The target is a transglycosylase SLT domain-containing protein from the Telluria group; the chain shown may be only one domain of it. Enzymes with this fold typically cut the sugar strands of the bacterial cell wall.

Target sequence: MPRQCFDDAGKRFVLPRPDILRALAQQESSGACIARHPVNSNGTYDIGCMGINSSWLPTLHRQFGITEQDLLEPCTNVHVGAWIFAKNLRRFGDTWQAVGAYNAASESKRMEYAWKIYRHLNAAR

The starting design was a 72-residue minibinder that met the target through its second and third helices and the loop between them.

Starting design: NELEEEAKELEKQIEEAEKENDSSFSGDADKPIKKLKKILESDKASDKVAFKAIKLLIRLKEFKKKMRKKRQ

A model of the two together, with the target as the first chain:
């Protein structure tokens, strides 16, 4: 796991706690940074350490010139995940809803996901 | 804007070193790395410039690795 990349990304996007990206990565990839995760039920797939959904690829390419191949690099993947999380913080504030929105659209599913992240944060004790 | 121009200049330097297989550049790559890290850490850099800096850091590290292998 690229620990320095998590710290750098958290600083770059001014995240409220430095350990949140590592907890997200633990939930999304168990720290394994798999190139492609199993295909989702809607035909999309998740990429790399932070589980970046393939539906982001057109936006990432258009706005930043970032390709799927770039997302295989752990530090790039982590920074993109941080960028996505920062967008959630703007929508929901510094709340557990912002954490849950990383993975889920509905409020109830956001809170289920947020609980998983909370458990990862406590397990790092 | 100054950070964007600096990133573009560093990109050109790296590209030229890669084309020439310039081992002296790779051996003295600490200066470009420090500059790219400063750009990445700056809250004045746009997200586009920050992601460019990340890509250039990776590219430069791979170039250094390639040049060390050639010396062996």
């Amino acid at each position: 796991m690229p620990r320095q990349c998590f710290d750098d990304a958290g600083k770059r996007f001014v995240l409220p706690r430095p350990d949140i990206l590592r907890a997200l990565a633990q939930q999304e990839s168990s720290g394994a940074c798999i190139a492609r995760h199993p295909v989702n039920s809607n035909g999309t797939y998740d990429i790399g350490c932070m589980g970046i959904n393939s539906s982001w690829l057109p936006t990432l390419h258009r706005q930043f010139g970032i390709t799927e191949q770039d997302l295989l690099e752990p530090c790039t993947n982590v920074h993109v995940g941080a960028w996505i999380f920062a967008k959630n913080l703007r929508r929901f504030g510094d709340t557990w809803q912002a954490v849950g929105a990383y993975n889920a659209a509905s409020e109830s599913k956001r809170m289920e996901y947020a609980w998983k992240i909370y458990r990862h944060l406590n397990a790092a004790r | 804007n100054e950070l964007e121009e600096e990133a573009k200049e560093l990109e050109k330097q790296i590209e030229e070193a890669e084309k020439e297989n310039d081992s002296s550049f790779s051996g003295d790559a600490d200066k470009p790395i420090k500059k790219l890290k400063k750009i990445l850490e700056s809250d004045k850099a746009s997200d586009k410039v920050a992601f460019k800096a990340i890509k250039l850091l990776i590219r430069l590290k791979e170039f250094k690795k390639k040049m060390r292998k050639k010396r062996q």

On helix 2, L40 lay against the target's R12, and E41 formed a salt bridge with the target's K11. In the loop, A45 and S46 each made a backbone H-bond to R12. Helix 3 carried most of the rest. Its D47 made a salt bridge with R12, touched F64 and H-bonded to W83, with K48 also against F64 and A50 against R12. F51 sat among target residues F13, F64, I66, H79, V80 and W83. Further along, I54 met T76 and H79, K55 paired with D70 and H-bonded to the backbone of G65, and I58 rested on E73.

Every structure here, and every gain, loss or tie, was computed, not measured. Whether any of these proteins truly binds is unknown.

## Mutant 1: L40Q + S42D

Summary for L40Q + S42D, made in the starting design: a neutral change, by prediction. The working design stayed as it was. L40, on helix 2, had been lying against the target's R12; Q40 turned to H79 instead, touching it and forming an H-bond. In the loop, S42 had only grazed R12, while D42 made a backbone H-bond to it. A plausible reading is that the new polar contacts roughly paid for the lost greasy one.

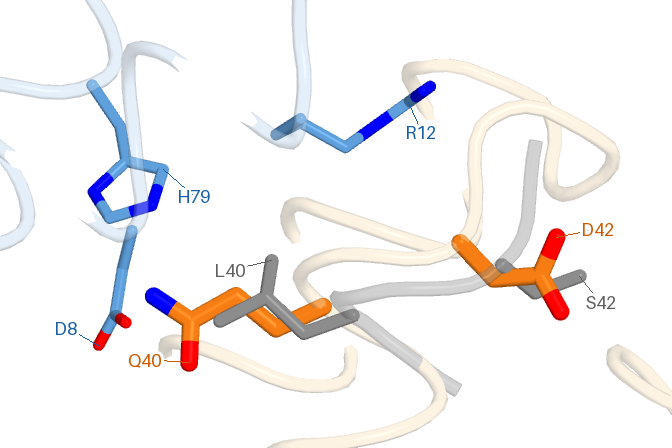
Close-up of L40Q and S42D, with the old side chains gray, the new ones orange and target residues D8, R12 and H79 blue. In every panel, a dashed line is a polar contact in that particular model; only those that persist from model to model count as bonds in the text.

## Mutant 2: D47E

The D47E change seemed to hurt, with predicted binding plainly worse, so the starting design remained the working design. D47 sits at the start of helix 3, where it paired with the target's R12, touched F64 and H-bonded to W83. The model could not place E47 reliably, so its new contacts are unknown. Glutamate keeps the negative charge but is longer, which suggests that the site is sensitive to length as well as charge.

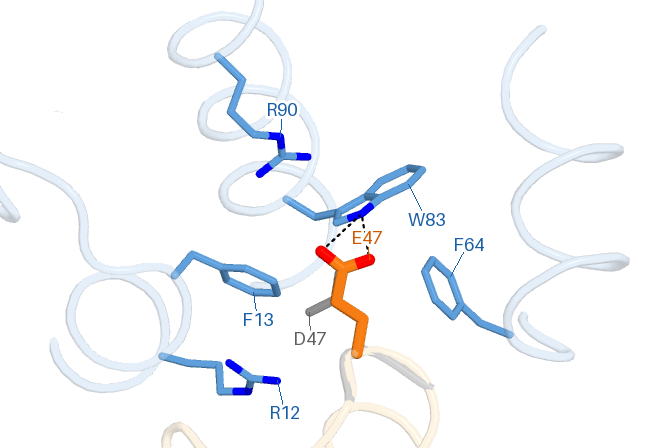
Close-up of D47E, with target residues R12, F13, F64, W83 and R90.

## Mutant 3: L40A + F51E

Given L40A + F51E, the mutant was expected to fall plainly short of the working design in binding the target, and it was not carried forward. L40 had rested on R12, and F51, on helix 3, had filled a largely nonpolar patch formed by F13, F64, I66, H79, V80 and W83. Neither replacement had a dependable modelled position. A charged glutamate is probably a poor substitute for phenylalanine in such surroundings, but the two changes came together and their shares can't be separated.

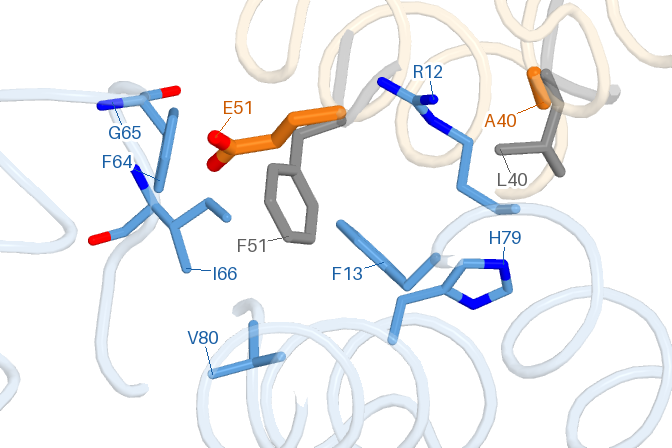
Close-up of F51E and L40A, the mutant laid onto the earlier design's pose, with target residues R12, F13, F64, G65, I66, H79 and V80.

## Mutant 4: E41L

When introduced into this binder, E41L was predicted to improve binding to the target by a large margin, and the mutant became the working design. On helix 2, E41 had held a salt bridge with the target's K11. L41 gave that up and lay against D8 instead. Around it, the binder's K37 gained a salt bridge with D8, and L40 and S42 gained backbone H-bonds to R12, while S46 lost its own. Removing a negative charge close to the acidic D8 probably helped.

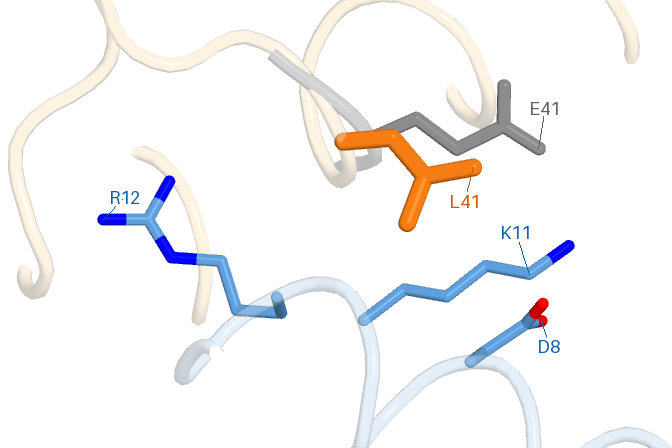
Close-up of E41L, with target residues D8, K11 and R12.

## Mutant 5: A45E

Introducing A45E into the binder lowered its predicted affinity for the target, and by a lot; the working design, now carrying L41, was kept. A45 lies in the loop between helices 2 and 3, where its backbone H-bonded to the target's R12. E45 could not be placed with any certainty. Its charge might have been expected to suit R12, so the likelier problem is bulk: a long side chain where a methyl group had been.

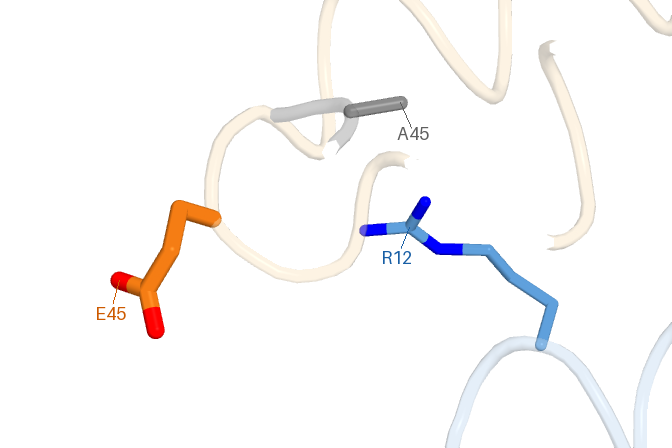
Close-up of A45E, the mutant laid onto the earlier design's pose, with target residue R12.

## Mutant 6: D30F + D43S + I54A

Adding D30F + D43S + I54A to the binder should make binding much weaker, according to the model, and the working design did not change. D30 on helix 2 and D43 in the loop had no lasting contact with the target. I54, on helix 3, did: it lay against T76 and H79. None of the three new residues was confidently positioned. Alanine offers less nonpolar surface than isoleucine, which may have contributed, though the other two changes could equally have mattered.

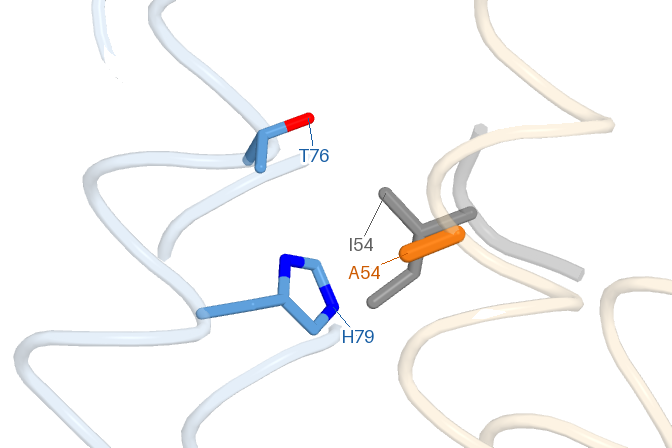
Close-up of I54A, with target residues T76 and H79.

## Mutant 7: S46Y + F51M

Summary for S46Y + F51M: a setback, and a large one in the predictions, so the working design was retained. S46, in the loop, had only a glancing contact with the target's R12. F51 was still surrounded by F13, F64, I66, H79, V80 and W83. Neither new side chain was modelled with confidence. Methionine is nonpolar but lacks the aromatic ring, a possible reason for the loss; the bulky tyrosine in the loop is another, and the pair doesn't tell them apart.

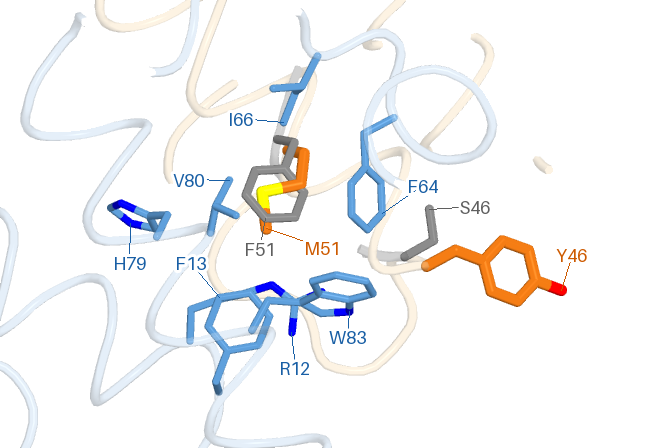
Close-up of F51M and S46Y, with target residues R12, F13, F64, I66, H79, V80 and W83.

## Mutant 8: L40D + S42E + K48S

The L40D + S42E + K48S change seemed to hurt badly, again by prediction, and it was set aside. In the working design, L40 touched R12 and H-bonded to it through its backbone, and S42 made a backbone H-bond to the same residue. K48, on helix 3, just brushed Q63 and F64. None of the replacements had a trustworthy position. Two added acids near the basic R12 might have looked favorable, so simple charge matching does not explain the result.

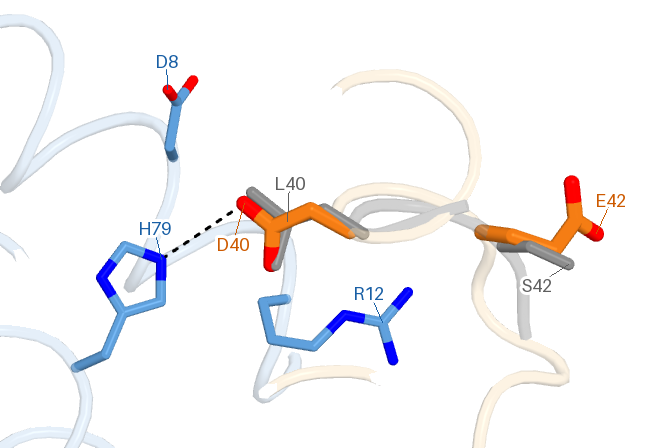
Close-up of L40D and S42E, with target residues D8, R12 and H79.

## Mutant 9: L41E + S46G

Given L41E + S46G, the mutant was expected to fall far short of the working design in binding the target, and it was dropped. L41E put back the starting residue on helix 2. L41 had lain against D8, whereas E41 held no lasting contact, not even its old salt bridge with K11. K37 lost its salt bridge with D8 and S42 its backbone H-bond to R12, while G46 gained one to R12. Repulsion between E41 and D8 is a likely factor, in keeping with the result for E41L alone.

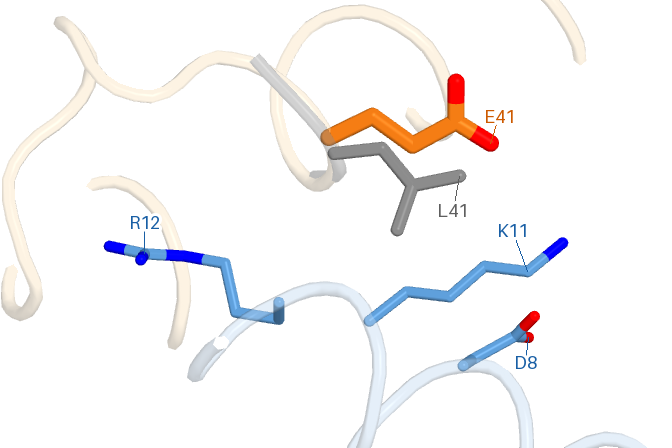
Close-up of L41E, with target residues D8, K11 and R12.

## Mutant 10: D47E + F51H + I58L

When introduced into this binder, D47E + F51H + I58L was predicted to impair binding to the target severely, so the working design stood. All three positions are on helix 3. D47 paired with R12, touched F64 and H-bonded to W83; F51 filled its mostly nonpolar patch; I58 lay on E73. The model gave no reliable placement for any replacement. D47E had already looked harmful alone, and histidine, though aromatic, is smaller and more polar than phenylalanine. How the loss divides among the three is unknown.

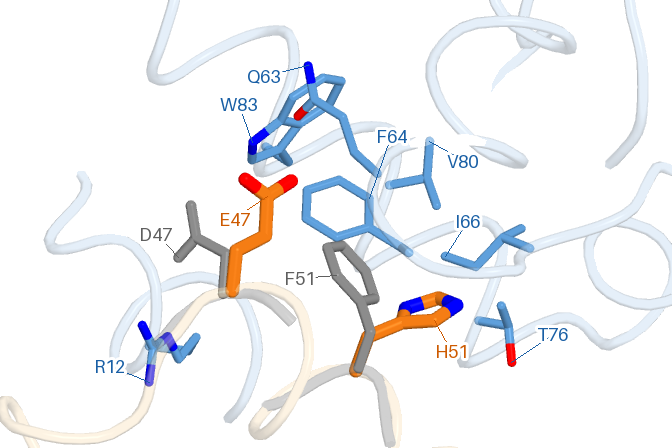
Close-up of F51H and D47E, the mutant laid onto the earlier design's pose, with target residues R12, Q63, F64, I66, T76, V80 and W83.

## Mutant 11: K37E + L41E + D47E

Introducing K37E + L41E + D47E into the binder lowered its predicted affinity for the target sharply, and the working design was unchanged. On helix 2, K37 had touched D8 and formed a salt bridge with it, and L41 had rested on the same residue. On helix 3, D47 had its contacts with R12, F64 and W83. The new positions were all uncertain. Two glutamates facing the acidic D8 would be expected to repel it, with D47E a probable further cost.

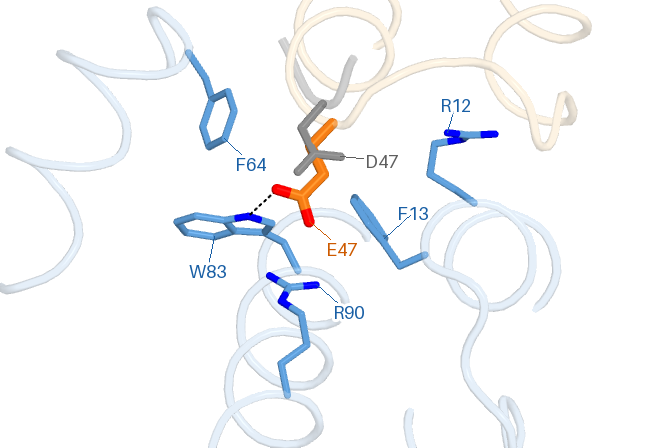
Close-up of D47E, with target residues R12, F13, F64, W83 and R90.

## Mutant 12: I54V + I58G

Adding I54V + I58G to the binder should make binding plainly tighter, in the model's estimate, and this mutant became the working design. Both positions are on helix 3. V54 kept the contacts I54 had with T76 and H79 and added C75. G58 gave up I58's contact with E73, and L41 newly reached R12. Valine is slightly smaller but still nonpolar, so it may simply fit better here. Which change produced the gain was not separated, but losing the contact with E73 evidently did not prevent it.

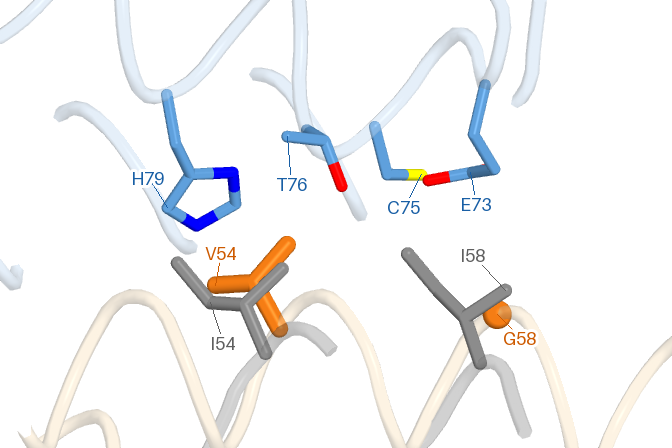
Close-up of I54V and I58G, with target residues E73, C75, T76 and H79.

## Mutant 13: I39L + D47A + K48L

Summary for I39L + D47A + K48L: a setback, with predicted binding far worse, and the working design was kept. I39, on helix 2, had only skimmed R12, and L39 held nothing lasting. At the start of helix 3, A47 still touched F64 but lost D47's salt bridge with R12, while L48 lay against F64 as K48 had. S46 gained a backbone H-bond to R12, but L40 lost both its backbone H-bond and its contact there, and L41 lost its contact too. Removing the negative charge opposite R12 is a reasonable suspect.

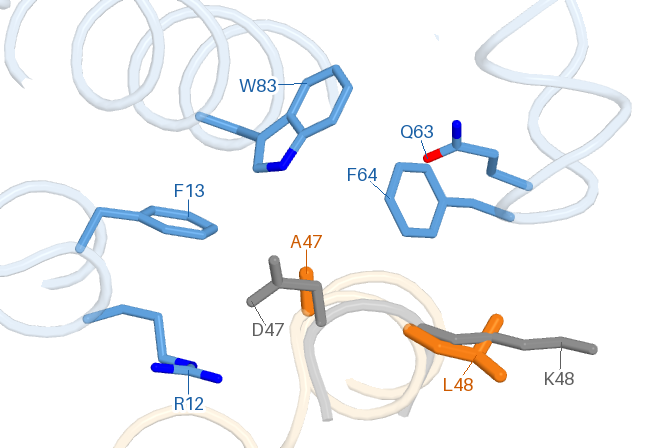
Close-up of D47A and K48L, with target residues R12, F13, Q63, F64 and W83.

## Mutant 14: L40E + L41Y + F51Q

The L40E + L41Y + F51Q change seemed to hurt, and the predicted loss was large, so nothing was carried forward. On helix 2, L40 had touched R12 and H79 and made a backbone H-bond to R12, and L41 had covered D8 and R12. On helix 3, F51 had its usual six neighbors. No new side chain was placed with confidence. Polar glutamine is unlikely to make up for phenylalanine among those neighbors, though the helix 2 changes may matter as much.

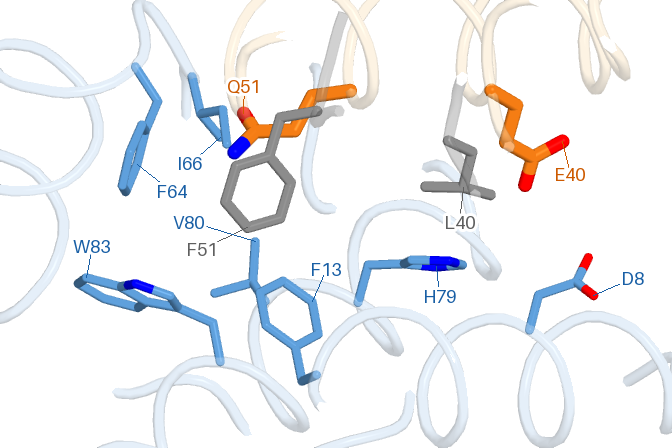
Close-up of F51Q and L40E, the mutant laid onto the earlier design's pose, with target residues D8, F13, F64, I66, H79, V80 and W83.

## Mutant 15: K37E + L41S + S46A

Given K37E + L41S + S46A, the mutant was expected to fall far short of the working design in binding the target, and it was not kept. K37 had touched D8 and paired with it; E37 held no lasting contact. L41 had lain on D8 and R12; S41 also held nothing. A46 grazed R12 just as S46 had. The likely costs are the reversed charge opposite D8 and the lost nonpolar surface at 41, in unknown proportion.

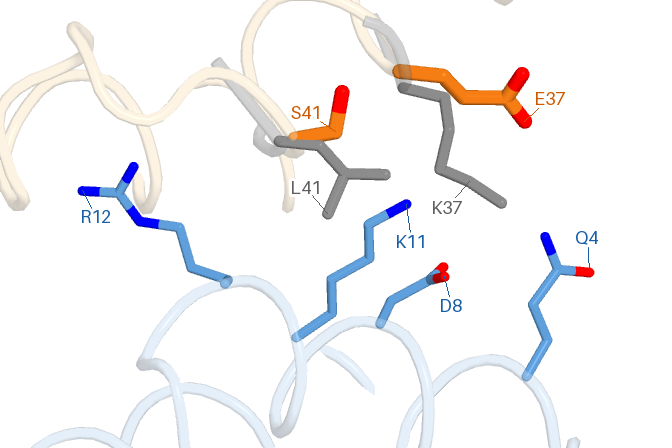
Close-up of L41S and K37E, with target residues Q4, D8, K11 and R12.

## Mutant 16: K55R

When introduced into this binder, K55R was predicted to have about no effect on binding to the target, and the working design kept K55. On helix 3, K55 touched D70 and formed a salt bridge with it. R55 kept both, added side-chain H-bonds to the backbone of F64 and G65, and reached I66. Both residues carry the positive charge that D70 favors, which may be why they came out level. The contacts don't explain why the extra H-bonds brought no gain.

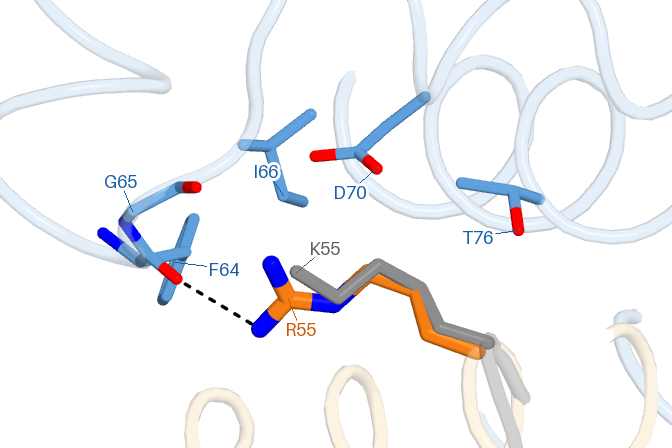
Close-up of K55R, with target residues F64, G65, I66, D70 and T76.

## Mutant 17: K55R + L57K + E62K

Introducing K55R + L57K + E62K into the binder raised its predicted affinity for the target by a plain margin, and this mutant became the working design. All three positions are on helix 3. R55 made the contacts just described and also met T76. L57 had touched nothing steadily, whereas K57 formed a salt bridge with D8. E62 had no lasting contact either, and K62 came just within reach of E73. Since K55R alone was neutral, the gain probably depended on the new lysines, whose positive charges suit acidic neighbors; their separate shares are unknown.

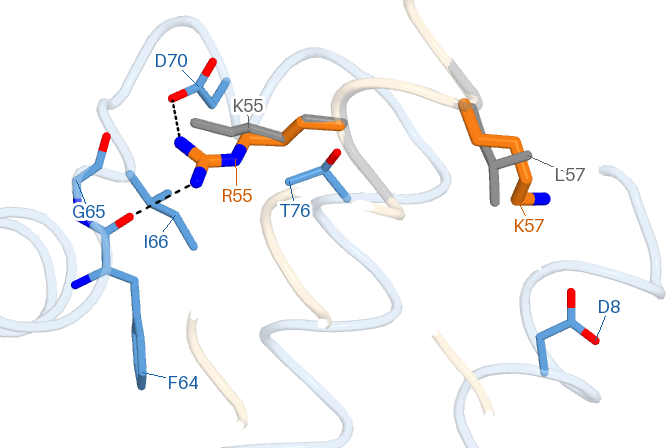
Close-up of K55R and L57K, with target residues D8, F64, G65, I66, D70 and T76.

## Mutant 18: D28E + I33K + S42N

Adding D28E + I33K + S42N to the binder should make binding no different, as far as the model can tell, and the working design stayed put. D28 and I33, on helix 2, had no lasting contact with the target, and neither did their replacements. In the loop, S42 made a backbone H-bond to R12, and N42 made the same one. An interaction through the backbone can survive a change of side chain, which fits the tie.

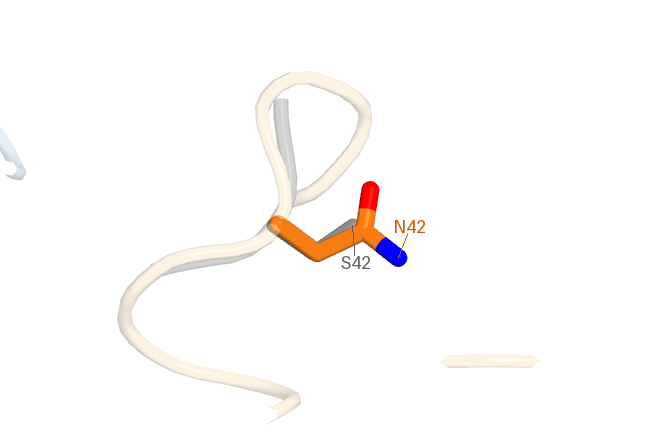
Close-up of S42N, with no target residue close enough to be drawn.

## What this target wants from a binder

The best design of the run was mutant 17, predicted to bind far better than the starting design. It carries E41L, I54V, K55R, L57K, I58G and E62K.

Final design: NELEEEAKELEKQIEEAEKENDSSFSGDADKPIKKLKKILLSDKASDKVAFKAVRLKGRLKKFKKKMRKKRQ

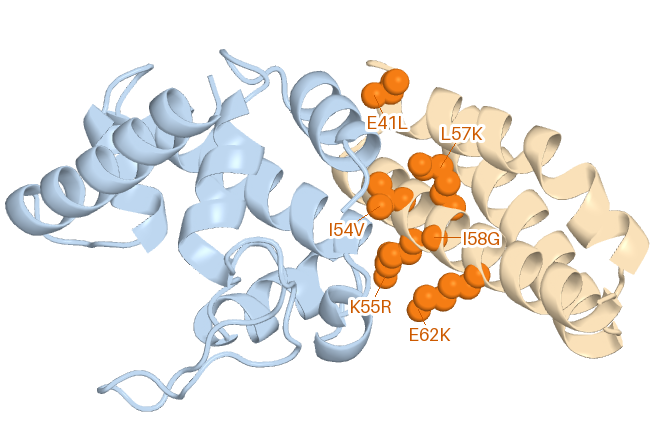
The whole final complex, with the target pale blue, the binder pale orange and the side chains that differ from the start shown as orange spheres.

The predictions favor a nonpolar core with matched charges around it. At the center, position 51 favors phenylalanine, set among F13, F64, I66, H79, V80 and W83. Glutamate, methionine, histidine and glutamine all appeared in losing mutants, though never alone. Position 54 favors a branched nonpolar side chain: valine was in a winning pair, and alanine in a losing trio.

Around the target's R12, position 47 favors aspartate. Glutamate lost on its own, and alanine lost in company. Position 45 should stay small, since glutamate there was costly by itself. Position 42 contributes through its backbone and tolerated aspartate and asparagine in neutral mutants. Leucine is the safer choice at 40; glutamine passed in a neutral pair, while alanine, aspartate and glutamate appeared only in losing combinations.

Near the target's D8, the clearest lesson is leucine at 41 in place of glutamate. Serine and tyrosine there also sat in losing mutants, but alongside other changes. Lysines at 37 and 57 suit D8 by charge, although neither was tested alone. Position 55 needs a positive charge for D70, and lysine and arginine looked equivalent when swapped alone. K48 is best left in place, as serine and leucine both came with losses, again in company.

Contact with E73 through I58 appears dispensable. What to avoid, then, is acid facing D8, polar groups in the phenylalanine site, and bulk at position 45. A new contact is no guarantee of a better prediction, as K55R showed.